Nanobody substitutions against a Moraxellaceae pilus assembly protein

Our target was a pilus assembly protein from Moraxellaceae, possibly a single domain of it: MQPPRPGGIINFPIREISNLQSCYMPFVLGGGLFIPSNRPVVLGDDVFVVTSLPESSERIPLTGKVIWISHRASGTRPAGFAIQLLGEEGIKFKNAAEKLLVGKLSSANPTFTL

Our starting binder was this nanobody: QVQLVESGGGLVQAGGSLRLSCGASGTISDFPFVGWYRQASGKQRELVASITDGGSANYADSVKGRFTISRDNAKNTVYLQMNSLKPEDTAVYYCKAHPGPGAGSDYYWGQGTQVTVSS

The two are predicted to dock like this:
């Protein structure tokens, strides 16, 4: 595993379930995460994020690939970018996040993510 | 509001190809995330391919190299080209359009199109 680049670390703690619901993207293969940010990024960039999930103080290192960029705020969504989660840490994050959200975002088929 | 209609399914022999279409009656460009899901009899619905409005495409390992998702905003349509089909690909295929993170709007499912791959 490559170490994170100095000065390229994004800190993005997710403290509330409502915040997780707003930024977690189950419709992205492997799981996705939207990061509000003015940081310039390009589609395909690898980024390193240190995050945490609601109800836990555990810091979670994630690597992701930029798959979508929102260049301006639109409605209730600020400018930022979305990453596709990668690697073992991405899988662990996806599973934990979806477990936290199942009771909040239930569908007629609870085995589907959002 | 958008309505999604899948088409292009059918019966095909193993090794064959099909092209599925997901046509939108509304404005598909308002939905930067579109995906193809499939559900085999007795199985959970699974995401097999997705594409963003910026052209980033991603595939489940089970279809990578055989399926290609593409998006034609001028025709308000998303496609799934399925090559080298296997009996394991037999399923109802659905498209789903999602407005993206932080949006309060409902996402939309199509009604599905059956793909049956005979050996």
């Amino acid at each position: 595993m490559q170490p994170p680049r100095p000065g390229g670390i994004i800190n993005f703690p997710i403290r509330e379930i409502s915040n997780l619901q707003s930024c977690y993207m189950p419709f992205v293969l492997g799981g996705g995460l939207f990061i509000p940010s003015n940081r310039p990024v390009v589609l395909g960039d690898d980024v390193f994020v240190v995050t945490s999930l609601p109800e836990s103080s555990e810091r979670i290192p994630l690597t992701g690939k930029v798959i979508w960029i929102s260049h301006r705020a639109s409605g209730t969504r600020p400018a930022g970018f979305a990453i596709q989660l990668l690697g073992e840490e991405g899988i662990k994050f996806k599973n934990a996040a979806e477990k936290l959200l199942v009771g909040k975002l239930s569908s007629a088929n609870p085995t589907f993510t959002l | 509001q958008v309505q999604l209609v899948e088409s292009g399914g059918g019966l095909v022999q193993a090794g064959g190809s099909l092209r599925l279409s997901c046509g939108a009656s509304g404005t598909i460009s308002d939905f930067p995330f579109v995906g193809w899901y499939r559900q085999a009899s007795g199985k959970q619905r699974e995401l097999v391919a997705s594409i963003t409005d910026g052209g980033s495409a991603n595939y489940a390992d089970s279809v990578k190299g055989r399926f290609t998702i593409s998006r034609d905003n001028a025709k308000n349509t998303v496609y799934l080209q399925m090559n080298s089909l296997k009996p394991e690909d037999t399923a109802v295929y659905y498209c789903k359009a999602h407005p993206g993170p932080g949006a309060g709007s409902d996402y939309y499912w199509g009604q599905g199109t059956q793909v049956t791959v005979s050996s």

The site centred on the target's Trp68 and a greasy loop from Met25 to Leu29. Numbering each chain sequentially, the binder's Pro32, Phe33, Leu47, His98 and Pro101 lay against this surface, while its CDR2 made hydrogen bonds to the target's Ile67, Trp68 and Gln84.

Every structure and binding outcome here came from computer prediction, not measurement. Each round tested a substitution on the best design so far, which we will call the template.

We began with aspartate in place of Asn58, in CDR2, and the target was predicted to find this a far looser partner. The asparagine had rested on the target's Leu29 and hydrogen-bonded to Gln84, whereas the variant could not be placed reliably. Aspartate has much the same shape, but it cannot donate a hydrogen bond and probably brought an unwelcome charge beside the leucine.

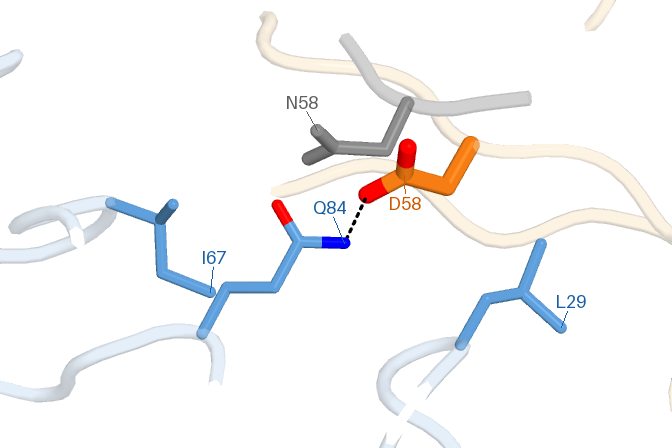
Aspartate in place of Asn58 near the target's Leu29, Ile67 and Gln84, with the old side chain gray, the new one orange and target residues blue. In every panel, a dashed line is a polar contact in that particular model; the text counts only contacts that most of the models share.

With threonine in place of Ser56, also in CDR2, the variant was a worse predicted binder than the template. Like serine, threonine touched the target's Ile67 and hydrogen-bonded to its backbone, but the binder's Thr52 lost its own bond to that backbone. Perhaps fitting an extra methyl while holding the hydroxyl in position disturbed the loop.

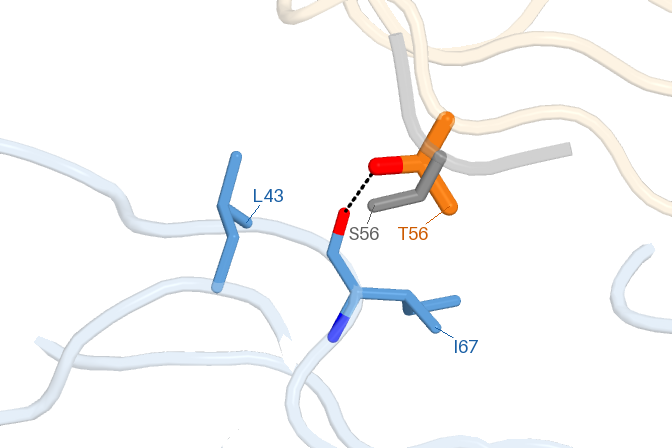
Threonine in place of Ser56, with the target's Leu43 and Ile67.

Where asparagine stood in place of Thr52, computed affinity fell steeply. This CDR2 threonine had bonded to the target's Ile67 backbone while leaning on Trp68, and without it no convincing complex emerged. Asparagine, with a longer reach and no methyl, was probably unable to do both jobs.

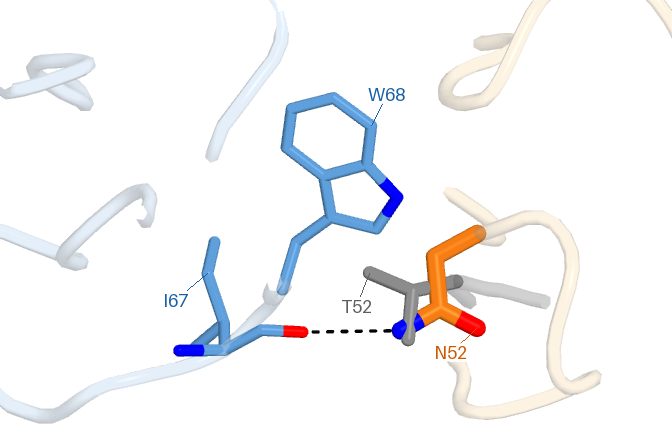
Asparagine in place of Thr52, with the target's Ile67 and Trp68.

Phenylalanine in place of His98, in CDR3, likely made the binder much looser. The histidine had lain against the target's Phe27, and the variant's position on the target was uncertain. Another aromatic ring can look like a natural match, but the smaller size or polar nitrogens of histidine may have mattered.

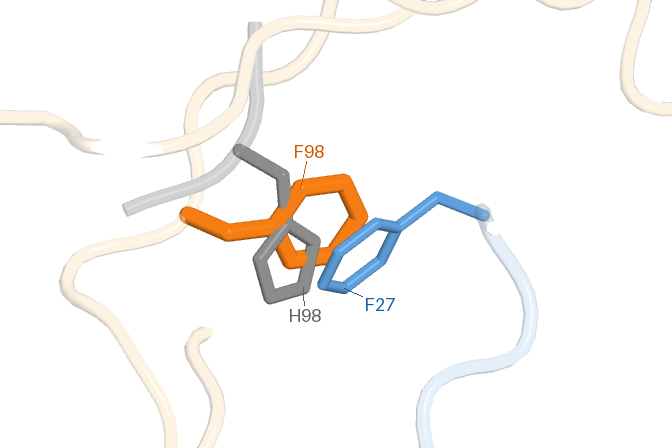
Phenylalanine in place of His98, with the target's Phe27.

When methionine went in place of Tyr59, the target was predicted to find an essentially unchanged partner. Both side chains merely grazed the target's Leu29, so this CDR2 position seemed to contribute little. We kept the tyrosine.

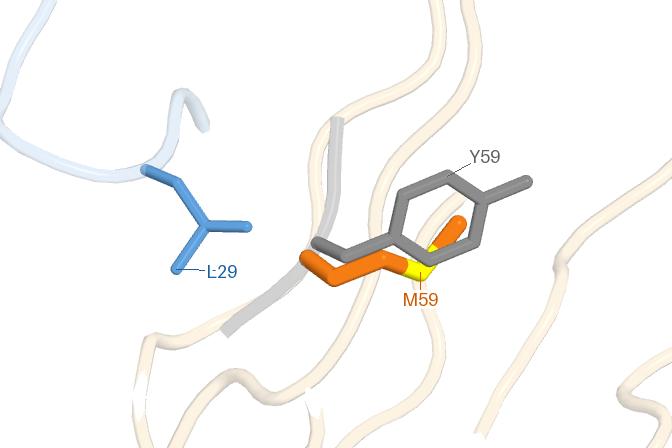
Methionine in place of Tyr59, with the target's Leu29.

The variant with lysine in place of Gly100, in CDR3, was a far worse modelled binder than the template. The glycine had only brushed the target's Phe27 and Arg77, yet with lysine there was no dependable binding arrangement. A long positive side chain may have been crowded or repelled by Arg77, or the loop may have needed glycine's flexibility.

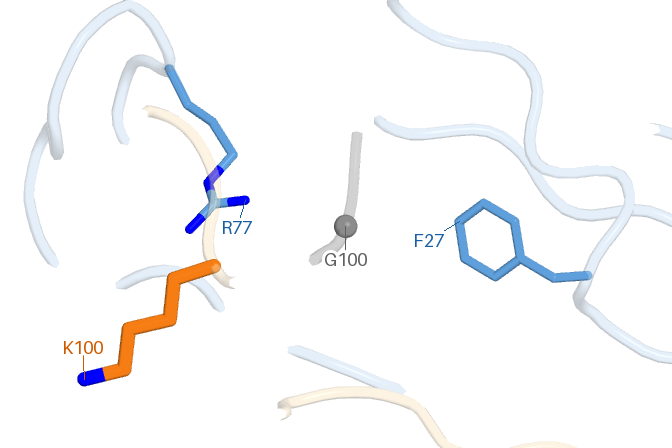
Lysine in place of Gly100, laid onto the earlier design's pose, with the target's Phe27 and Arg77.

With valine in place of Ser56, predicted affinity climbed. Valine gave up the hydrogen bond to the target's Ile67 backbone, but stayed against that residue and also reached Leu43. Recall that threonine, of nearly the same shape, had fared worse than serine. The gain therefore probably came from offering these greasy neighbours a fully nonpolar side chain. This variant became the template.

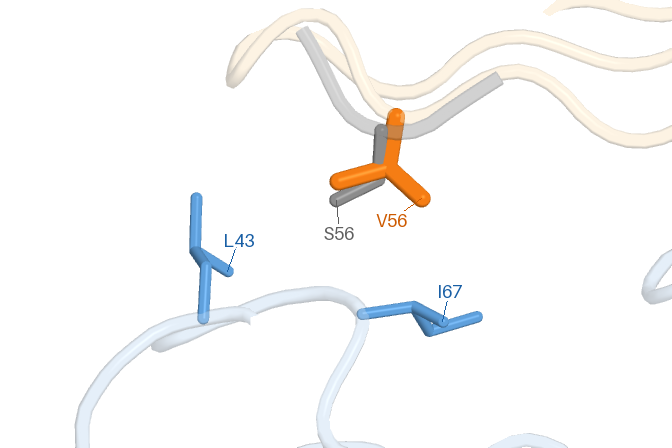
Valine in place of Ser56, with the target's Leu43 and Ile67.

Glutamate in place of Pro101, in CDR3, likely left the binder far looser than the new template. The proline had nestled among the target's Met25, Phe34 and Trp68, and the variant found no trustworthy fit. Burying a carboxylate in such a hydrophobic spot would be costly, as might losing the rigid ring.

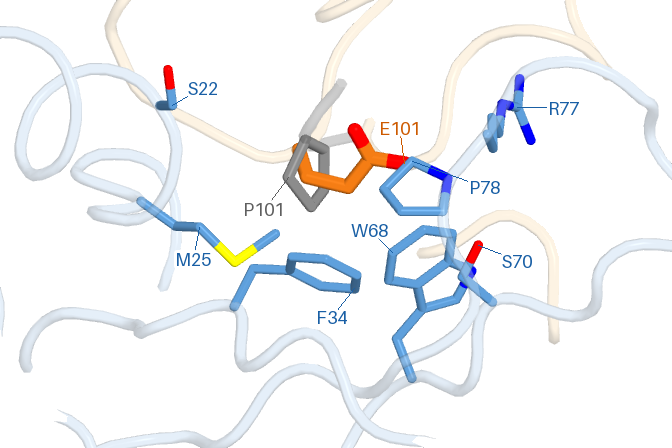
Glutamate in place of Pro101, with target residues including Met25, Phe34 and Trp68.

Given asparagine in place of Tyr107, the target was predicted to find the binder a looser partner. Neither residue at this CDR3 position held a consistent contact, but the binder shifted on the target. Its Ala103 gained backbone hydrogen bonds to the target's Gln21 and Tyr24 and met Pro26, while its Phe33 left Val28. These contacts did not readily explain the decline; the tyrosine may have been supporting its own loop.

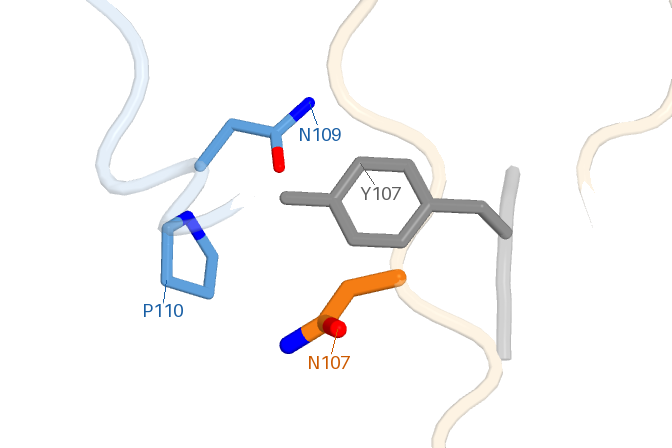
Asparagine in place of Tyr107, the old binder laid onto the new pose, with the target's Asn109 and Pro110.

Arginine in place of Pro99, in CDR3, gave a better predicted binder than the template. The backbone hydrogen bond to the target's Arg77 remained. The binder's Ala103 again paired with the backbone of the target's Gln21 and Tyr24 and touched Pro26, and its Phe33 again left Val28. Those same changes had just accompanied a decline, so they could not be the whole story. Removing proline's constraint may have let the loop settle more comfortably. We carried Arg99 forward alongside Val56.

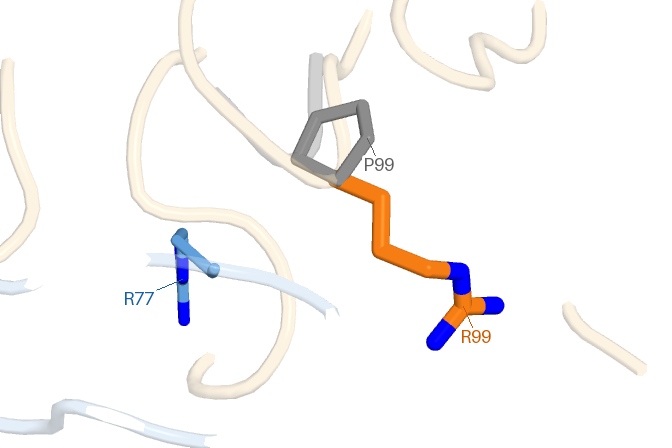
Arginine in place of Pro99, with the target's Arg77.

Where aspartate was tried in place of Asn58 on this template, computed affinity dropped sharply. This time the contact with the target's Leu29 and the hydrogen bond to Gln84 both survived. The binder's Gly102 even gained a backbone bond to the target's Ser22, and its Ala103 settled against Gln21. The contacts offered no explanation, but poor results on both templates suggested that the charge itself was costly here.

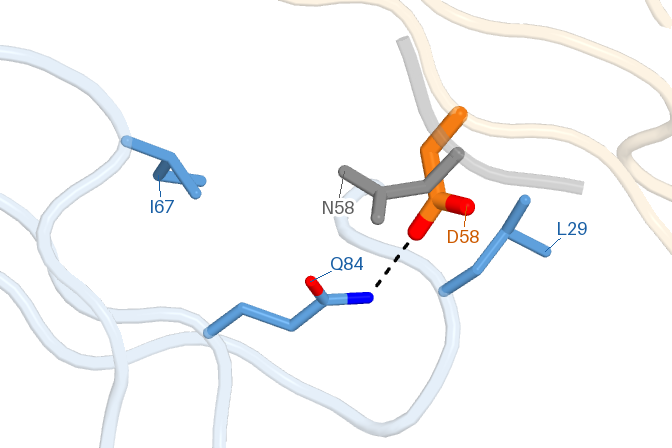
Aspartate in place of Asn58 on the updated template, with the target's Leu29, Ile67 and Gln84.

Aspartate in place of Gly102, in CDR3, likely loosened the binder greatly. The glycine had skimmed the target from Gln21 to Met25, and at Phe27. Aspartate pressed on Ser22, while over in CDR2 the binder's Asn58 lost touch with the target's Leu29. A loop running this close to the surface may have had little room for a charged side chain.

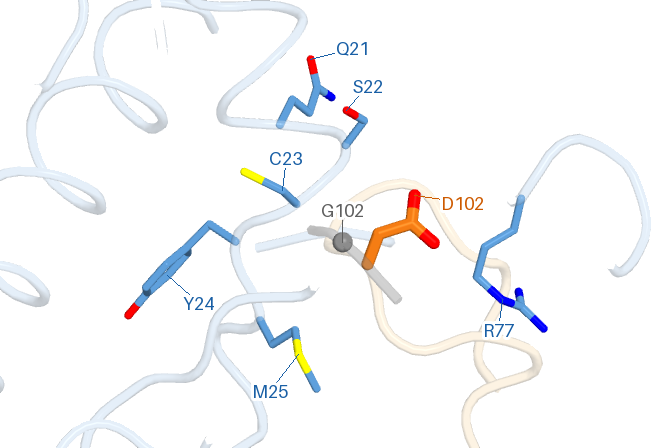
Aspartate in place of Gly102, with the target's Gln21 to Met25 and Arg77.

With isoleucine in place of Tyr107, the target was expected to find a much looser partner. Tyrosine had made only glancing contact with the target's Ala108, and isoleucine did likewise with Ser106, but the binder's Pro101 came away from the target's Met25. Since polar and hydrophobic replacements had both fared badly, the tyrosine plausibly helped to hold CDR3 in shape.

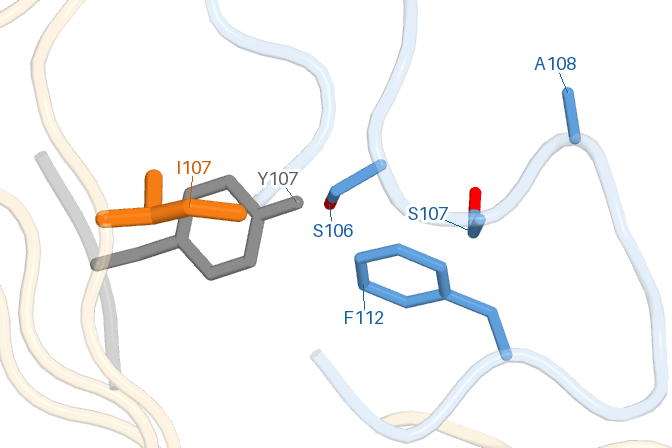
Isoleucine in place of Tyr107, with the target's Ser106, Ser107, Ala108 and Phe112.

The variant with glutamine in place of Phe33, in CDR1, was predicted to bind far worse than the template. The ring had bridged the target's Met25, Phe27 and Trp68, and without it the binder could not be positioned with any certainty. A flexible polar amide was presumably a poor filling for this hydrophobic centre.

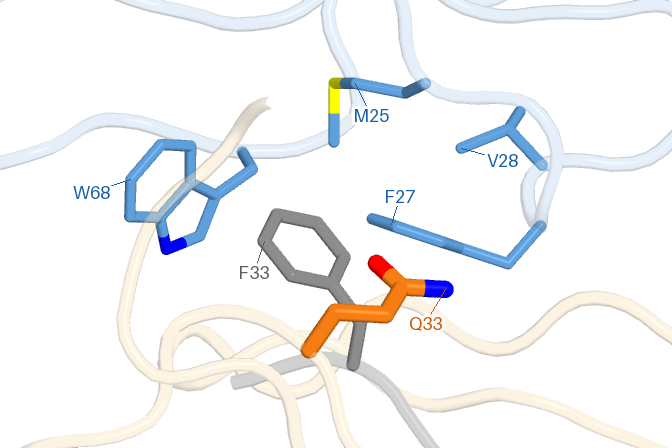
Glutamine in place of Phe33, with the target's Met25, Phe27, Val28 and Trp68.

Where glutamine stood in place of Gly54, in CDR2, modelled affinity rose. The glycine had scarcely reached the target's Leu43, whereas glutamine lay against Trp68 and hydrogen-bonded to the backbone of Ile69. It seemed long enough to cover part of the tryptophan and still bring its amide to a polar partner. Gln54 joined the template.

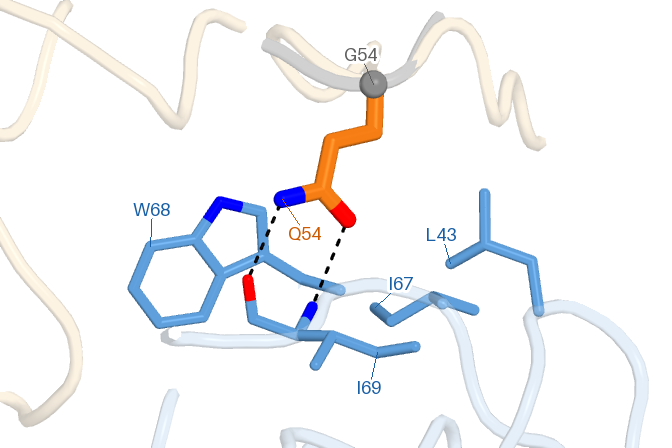
Glutamine in place of Gly54, with the target's Leu43, Ile67, Trp68 and Ile69.

Aspartate in place of Arg99 likely made the binder neither tighter nor looser. The backbone bond to the target's Arg77 disappeared, leaving the position without a lasting contact. Since opposite charges fared about equally, the earlier gain probably owed more to losing proline than to acquiring arginine. We retained Arg99.

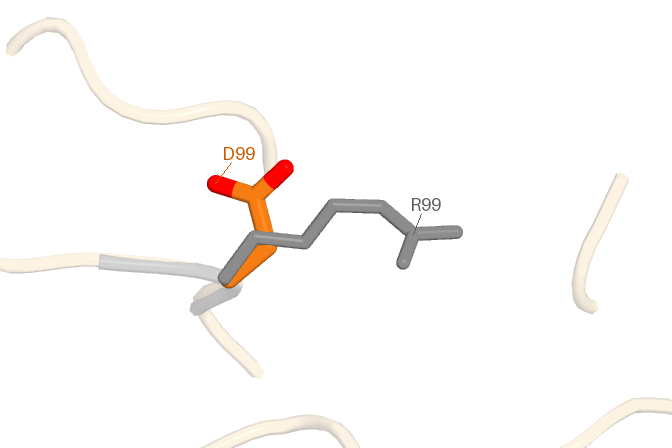
Aspartate in place of Arg99, with no target residue close enough to be drawn.

The best design overall thus carried Gln54, Val56 and Arg99. It was predicted to bind far better than the starting nanobody, with a confidently modelled interface: QVQLVESGGGLVQAGGSLRLSCGASGTISDFPFVGWYRQASGKQRELVASITDQGVANYADSVKGRFTISRDNAKNTVYLQMNSLKPEDTAVYYCKAHRGPGAGSDYYWGQGTQVTVSS

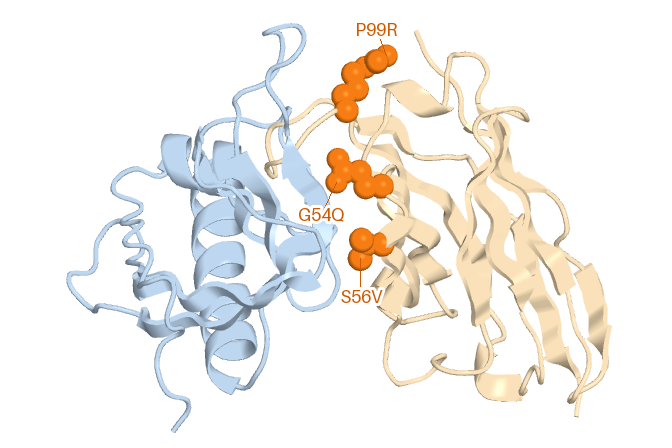
The whole final complex, with the target pale blue, the binder pale orange and the side chains that differ from the start as orange spheres.

So what did this target want from a binder? The predictions favored hydrophobic cover for its Met25, Phe27, Phe34 and Trp68, supplied by the binder's aromatic Phe33 and compact Pro101, with His98 against the target's Phe27. The binder's Pro32, Leu47 and Asp53 also met the target, but were never varied.

In CDR2, they favored a small hydroxyl-bearing threonine at 52, a long glutamine at 54 to reach the target's Trp68 and Ile69 backbone, a nonpolar valine at 56 against its Leu43 and Ile67, and a neutral amide at 58 facing its Gln84. In CDR3, they favored glycines at 100 and 102, tyrosine at 107, and arginine or aspartate over proline at 99, with the backbone of Ala103 and Gly104 bonding to the target's around Gln21.

They argued against the charges tried at binder positions 58, 100, 101 and 102, against a polar residue at 33, and against seemingly modest swaps such as asparagine at 52, threonine at 56 and phenylalanine at 98. They also cautioned against assuming that a residue with little target contact is free to change.